# A nanobody against pyrroloquinoline quinone biosynthesis protein PqqD

The target, PqqD from unclassified Theionarchaea: MKAKLRKGVRIRPEAFGGVVQIKDGGAFQVDPIGFDIISQIKEGIEIDHIIKNMKEKYEDSPKVEEDIHKFTQKLVEEGVIEIEKE

The starting nanobody: QVKLEESGGGLVQAGGSLRLSCAASGSTSSIDAMGWFRQAPGKEREFVADIDLDDGDTYYADSVKGRFTIYRDNYKNTVYLQMNSLKPEDTAVYYCNANLGSFGMSYWGQGTQVTVSS

Predicted complex (target, then binder):
């Protein structure tokens, strides 16, 4: 499953993590882990591969996979990313 | 997207009361919890109170327990902070926060000033 940033979304790294600006909308904050995930999506890395990368980088647990799925769902709902279908 | 509008701040004498309001609009179904943080001059922003929007559970910083009450209006996506027995050390800018879940994903309000004079 692959996602991409929606048109007009801008991301900016910050010491606390990052800021995500939504086209014609507000901005929200994420922590460094959240910013890492969004950056990988921007680079075109598939969600399954992102999960594998994050498990290797931080913690190899089912919780990491579950949290990333919840996070990507929220990013879709907030208009940050869109899911590409087969 | 979520937009937060705070209101209810002001100047009050020690021992007095204020009620802060935070109205959420936009993709409010994405919000897991809403709450309040505060920041006094020269200090870091600190947690005050939080309410889980699914089960209604409330959480408070030790410094405000028994004096502050957080509650919500399910109909209006609005969260309130009733502040009683206010002390000068409660003086701060109070910020509404909407937590959307994992990885620190959150929206912040612009802040409302609370000033407690002796």
């Amino acid at each position: 499953m692959k996602a991409k940033l929606r048109k007009g979304v801008r991301i900016r790294p910050e010491a606390f993590g990052g800021v995500v600006q939504i086209k014609d909308g507000g901005a929200f904050q994420v922590d460094p882990i959240g910013f890492d995930i969004i950056s990988q999506i921007k680079e075109g890395i598939e969600i399954d591969h992102i999960i594998k990368n994050m498990k290797e980088k931080y913690e190899d647990s089912p919780k990491v996979e579950e949290d990333i799925h919840k996070f990507t769902q929220k990013l879709v709902e907030e208009g940050v990313i869109e899911i590409e279908k087969e | 997207q979520v937009k937060l509008e705070e209101s209810g701040g002001g100047l009050v004498q020690a021992g007095g009361s204020l009620r802060l309001s935070c109205a959420a609009s936009g993709s409010t179904s994405s919000i897991d919890a809403m709450g309040w943080f505060r920041q006094a001059p020269g200090k870091e922003r600190e947690f005050v109170a939080d309410i889980d929007l699914d089960d209604g559970d409330t959480y408070y910083a030790d410094s405000v327990k028994g004096r502050f009450t957080i509650y919500r209006d399910n109909y209006k996506n609005t969260v309130y902070l009733q502040m009683n027995s206010l002390k000068p050390e409660d003086t701060a800018v109070y910020y509404c926060n909407a937590n959307l879940g994992s990885f620190g994903m959150s929206y912040w309000g612009q802040g409302t000033q609370v000033t407690v004079s002796s």

The site combined strand residues I22 and G25 to V30, loop residue D31, and helical surfaces spanning I33 to I37 and D67 to E78. In the starting design, the binder's CDR3 lay across both strands and helices, while CDR1 met target K74, E77 and E78. Numbering is sequential along each chain and follows no antibody scheme.

Nothing here was measured: the structures were predicted, and every outcome was inferred from them. Each design was built on the current lead and compared with it.

## Y107Q

Replacing Y107 in CDR3 with glutamine was predicted to weaken binding. The tyrosine had rested against target A27, F28 and E78 and hydrogen-bonded to E78. Glutamine kept only F28, and binder S27 also lost its bond to E78. New contacts from binder V2 and M105 apparently could not make up for the broad aromatic ring. The starting design remained the lead.

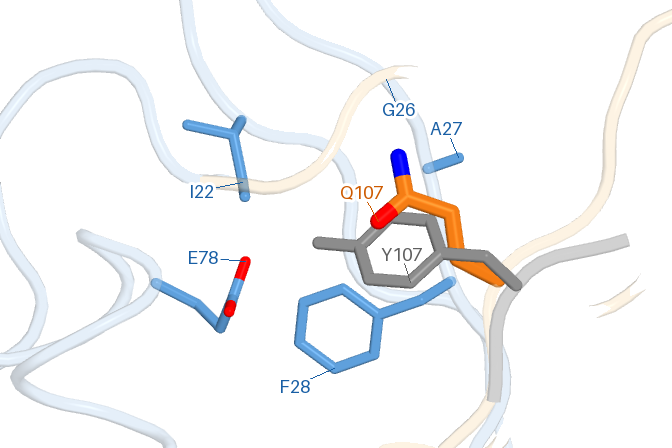
Y107Q beside target I22, G26, A27, F28 and E78, with the old side chain gray, the new one orange and target residues blue. Each close-up shows one of several predicted models, with close polar atoms joined by dashes; a bond that most other predictions lack is treated as absent in the text.

## S29H and S30L

These two CDR1 swaps ranked better and were carried forward. S29 had lacked a steady partner, whereas H29 touched and hydrogen-bonded to target E77. L30 gave up serine's bonds to target E77 and E78, kept the backbone bond to K74, and packed against all three. Such charged residues have aliphatic stems that can accommodate a leucine, though neither swap was tested alone.

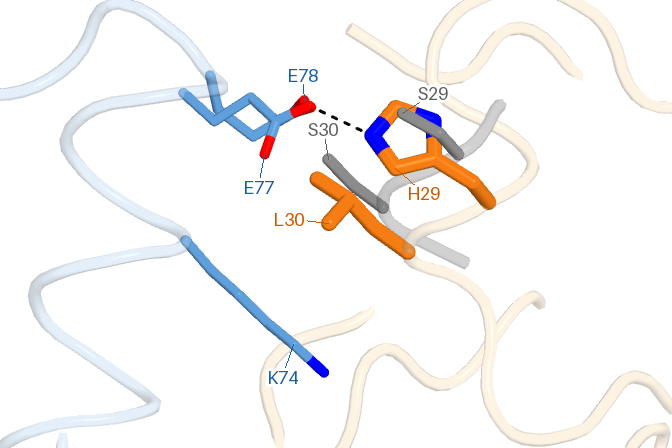
S29H and S30L with target K74, E77 and E78.

## F103Q

Predicted binding was far weaker with glutamine at CDR3 position 103, and the swap was dropped. F103 had sat among target I33, G34, I37, D67, I68 and F71, its backbone bonded to that of D31. The variant could not be placed reliably, suggesting that a flexible polar amide was a poor substitute in this largely hydrophobic pocket.

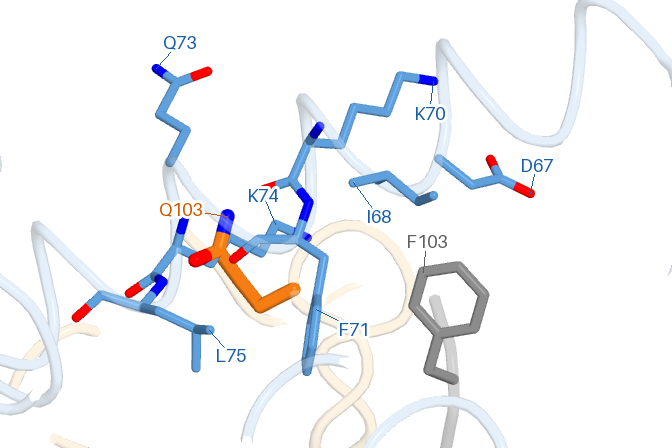
F103Q laid onto the earlier design's pose, with target D67, I68, K70, F71, Q73, K74 and L75.

## T28V

The calculation was indifferent to T28V in CDR1. Neither threonine nor the similarly shaped valine made lasting contact with the target, and the lead kept T28.

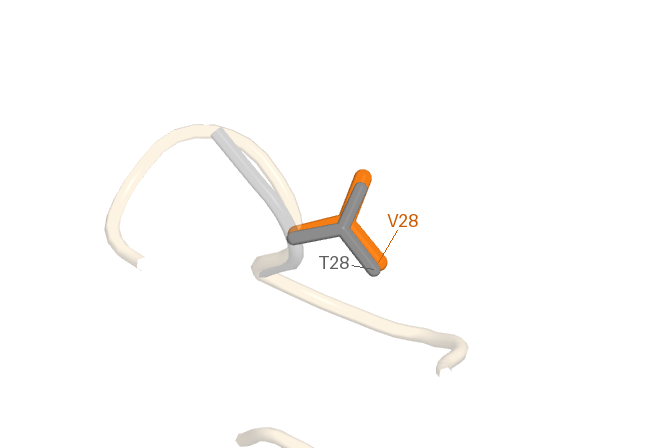
T28V, with no target residue near enough to draw.

## D32E and D52K

D32E in CDR1 and D52K in CDR2 were together favored by the calculation, giving a new lead. The longer E32 preserved the salt bridge to target K74, while position 52 had no steady partner before or after. Binder S102 gained contact with target F71, and binder L30 lost its backbone bond to K74. Glutamate's reach may have helped, as may the change in net charge, but the contacts did not settle the cause.

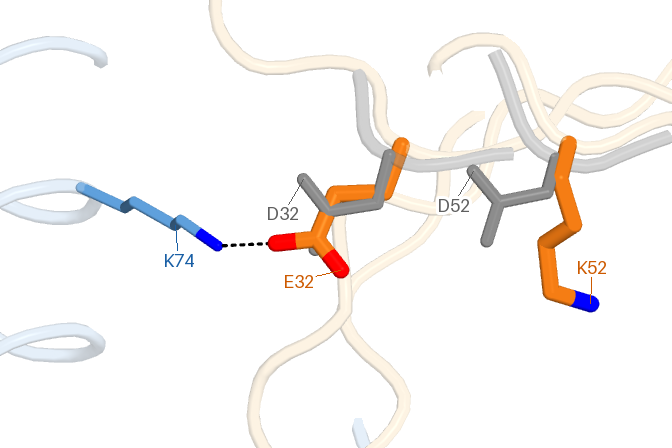
D32E and D52K, with target K74.

## F103N and Y107F

This CDR3 pair ranked far worse and was discarded. No dependable pose emerged, so the new contacts were unknown. Asparagine removed the ring from the pocket by target I37 and F71, and phenylalanine lacked the hydroxyl with which Y107 could bond to target E78. The earlier F103Q result made position 103 the likelier cause, without clearing Y107F.

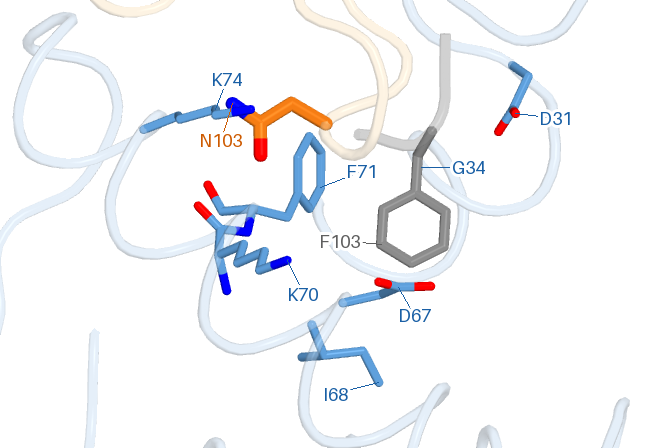
F103N superimposed on the earlier design's pose, near target D31, G34, D67, I68, K70, F71 and K74.

## E32L and S102T

Combining E32L in CDR1 with S102T in CDR3 was expected to hurt binding, so neither was kept. Leucine lost the salt bridge to target K74 and found no replacement. T102 retained target F71, added D67 and hydrogen-bonded to K74. The lost charge pair plausibly outweighed these gains, although the two effects were not separated.

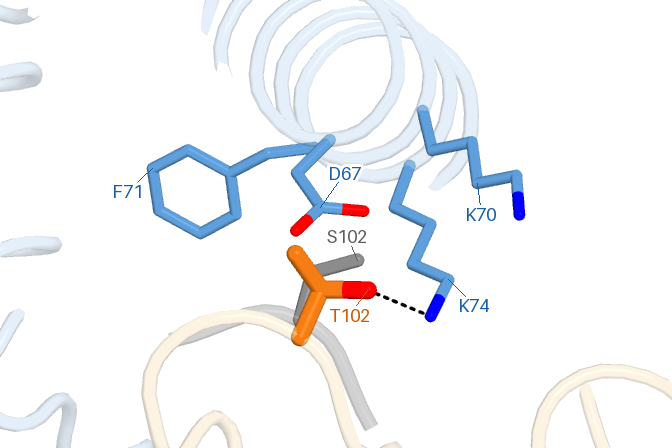
S102T among target D67, K70, F71 and K74.

## L30Y

The calculation disfavored tyrosine at CDR1 position 30, and leucine stayed. In the current lead, L30 lay against target E77 and E78; Y30 lay against K74 and E77 instead. Binder H29 lost its hydrogen bond to E77, although binder S102 gained one to K74. The bulkier ring may have unsettled the loop's fit along the helix.

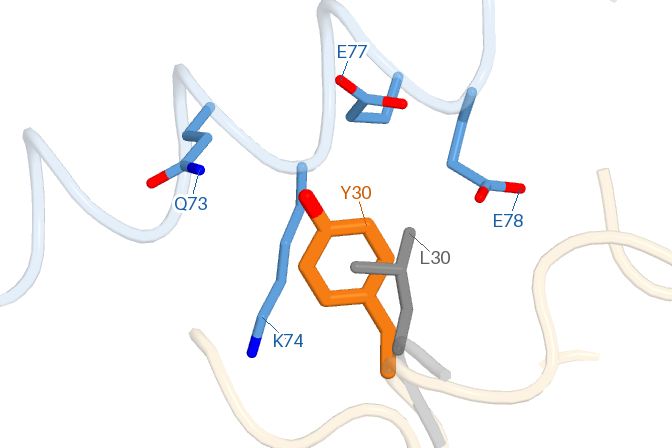
L30Y next to target Q73, K74, E77 and E78.

## L100Q and Y107S

With these two CDR3 swaps, predicted binding was much weaker, and the lead stood. Q100 preserved the backbone bond to target K74. Serine at 107 only grazed target F28, giving up tyrosine's contact with A27 and bond to E78. Binder M105 also lost E78, amid other shifts at L30 and S102. Loss of the ring echoed Y107Q, but L100Q may have contributed too.

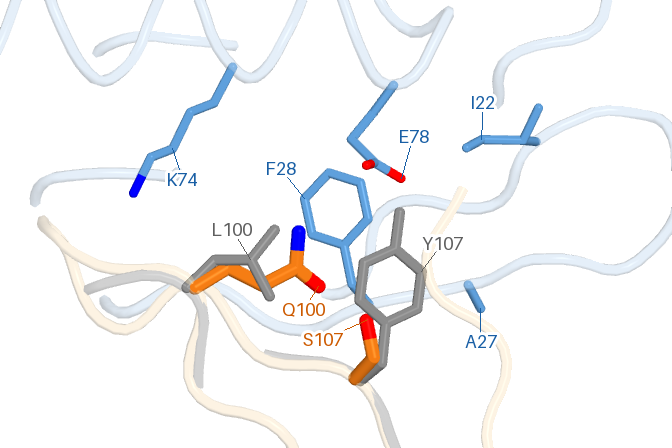
L100Q and Y107S with target I22, A27, F28, K74 and E78.

## S102P

Proline at CDR3 position 102 was predicted to strengthen binding and joined the lead. Serine had touched only target F71, whereas proline reached D67, K70 and F71. Binder E32 added a salt bridge to target K70, and binder L30 recovered its backbone bond to K74. Proline offers a compact nonpolar surface and restricts the backbone, so it may also have steadied the loop beside F103.

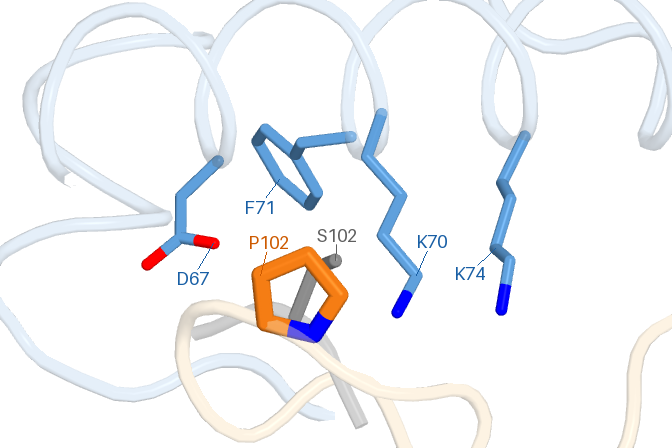
S102P facing target D67, K70, F71 and K74.

## S27Y and L100Q

S27Y in CDR1 with L100Q in CDR3 was strongly disfavored and was set aside. Y27 lost serine's hydrogen bond to target E78 and made no steady contact, while Q100 again held the backbone bond to K74. Binder H29 lost its bond to target E77, and binder M105 its contact with L75. Both designs containing L100Q fared very poorly, which cast suspicion on that swap without isolating it.

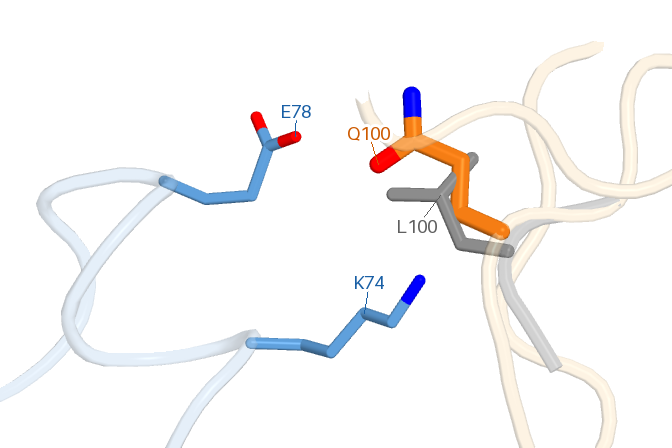
L100Q near target K74 and E78.

## T28V on the current lead

In this newer background, T28V again ranked about the same and was not retained. The CDR1 residue still had no steady partner, and an added contact between binder L30 and target K74 brought no evident benefit.

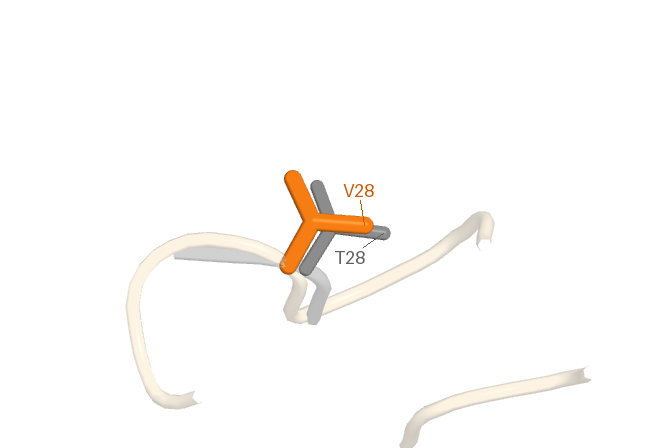
T28V, with no target residue within drawing range.

## D54S

Predicted binding hardly changed with D54S in CDR2. Neither side chain engaged the target steadily, which probably made the charge dispensable. Binder L30 again picked up target K74, and the lead kept D54.

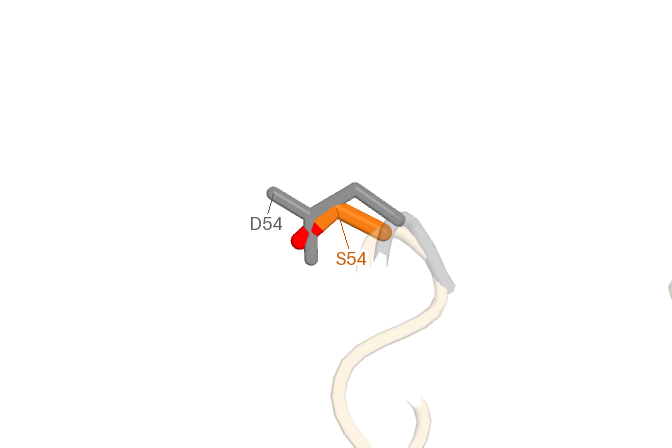
D54S, too far from the target for any of its residues to appear.

## D57N

Another CDR2 swap, D57N, left the ranking essentially level and was not adopted. Acid and amide alike lacked a stable target partner, and the only added contact was once more binder L30 with target K74.

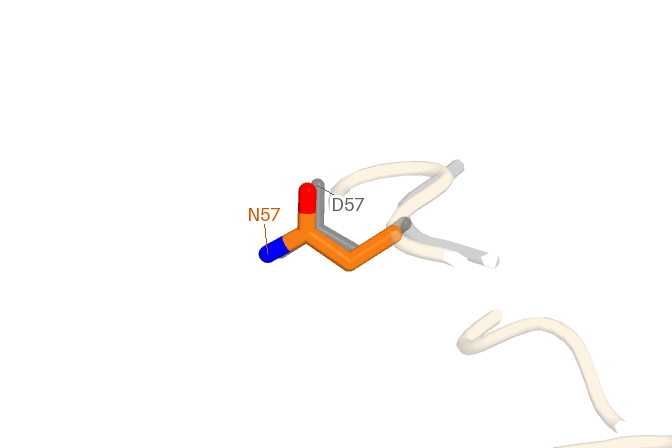
D57N, with no target residue close enough to show.

## F103Q on the current lead

Repeated here, F103Q in CDR3 was predicted to weaken binding greatly, and F103 stayed. Phenylalanine had still occupied the pocket between the target's helices, and the glutamine variant again had no trustworthy pose. The accumulated swaps apparently could not compensate for losing that ring.

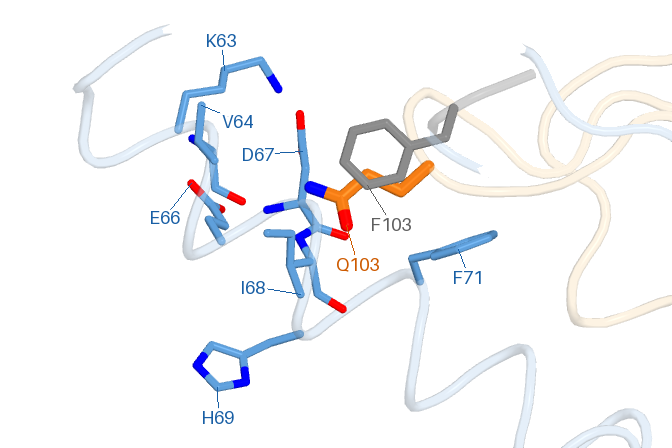
F103Q placed on the earlier design's pose, with target K63, V64, E66, D67, I68, H69 and F71.

## F103Y

Tyrosine at the same CDR3 position ranked on a par with the current lead, which was retained. Y103 reproduced the backbone bond to target D31 and the packing against I33, G34, I37, D67, I68 and F71. The pocket seemed to need the ring and merely tolerate the hydroxyl.

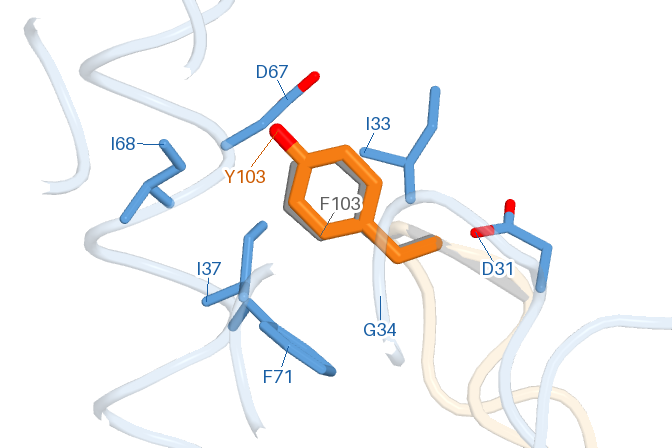
F103Y amid target D31, I33, G34, I37, D67, I68 and F71.

## The final design and what the target wants

The best design carried S29H, S30L, D32E, D52K and S102P. It ranked far better than the start, with a confidently predicted interface.

Its sequence: QVKLEESGGGLVQAGGSLRLSCAASGSTHLIEAMGWFRQAPGKEREFVADIKLDDGDTYYADSVKGRFTIYRDNYKNTVYLQMNSLKPEDTAVYYCNANLGPFGMSYWGQGTQVTVSS

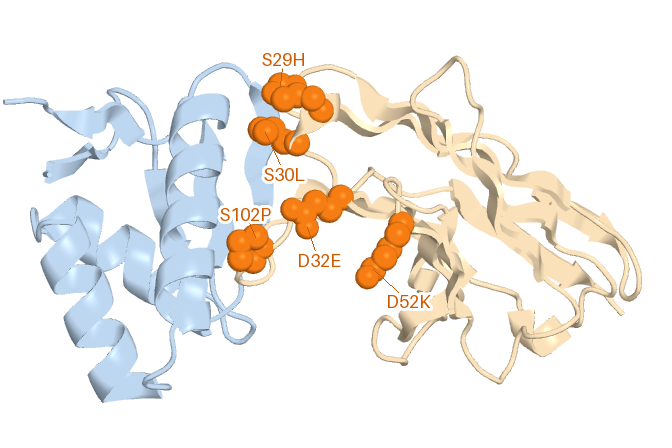
The final complex, target pale blue and binder pale orange, with side chains that differ from the start as orange spheres.

The predictions favored two aromatic anchors in CDR3: phenylalanine or tyrosine at 103 between the target's helices, and tyrosine at 107 against target A27, F28 and E78. Proline was preferred to serine at 102. Binder Q1, M105, S106 and W108 also formed the interface, but were never varied.

In CDR1, the favored designs met the target's charged helix with hydrogen bonds from S27 and H29, packing from L30, and an acidic E32 facing target K70 and K74. Much of that evidence came from paired swaps, as did the case for binder K52.

The calculations argued against polar amides at 103, glutamine at 107 and tyrosine at 30. With less certain attribution, they also disfavored Y107S, E32L, S27Y and L100Q. Swaps at binder positions 28, 54 and 57, which had no steady target contact, offered no predicted gain.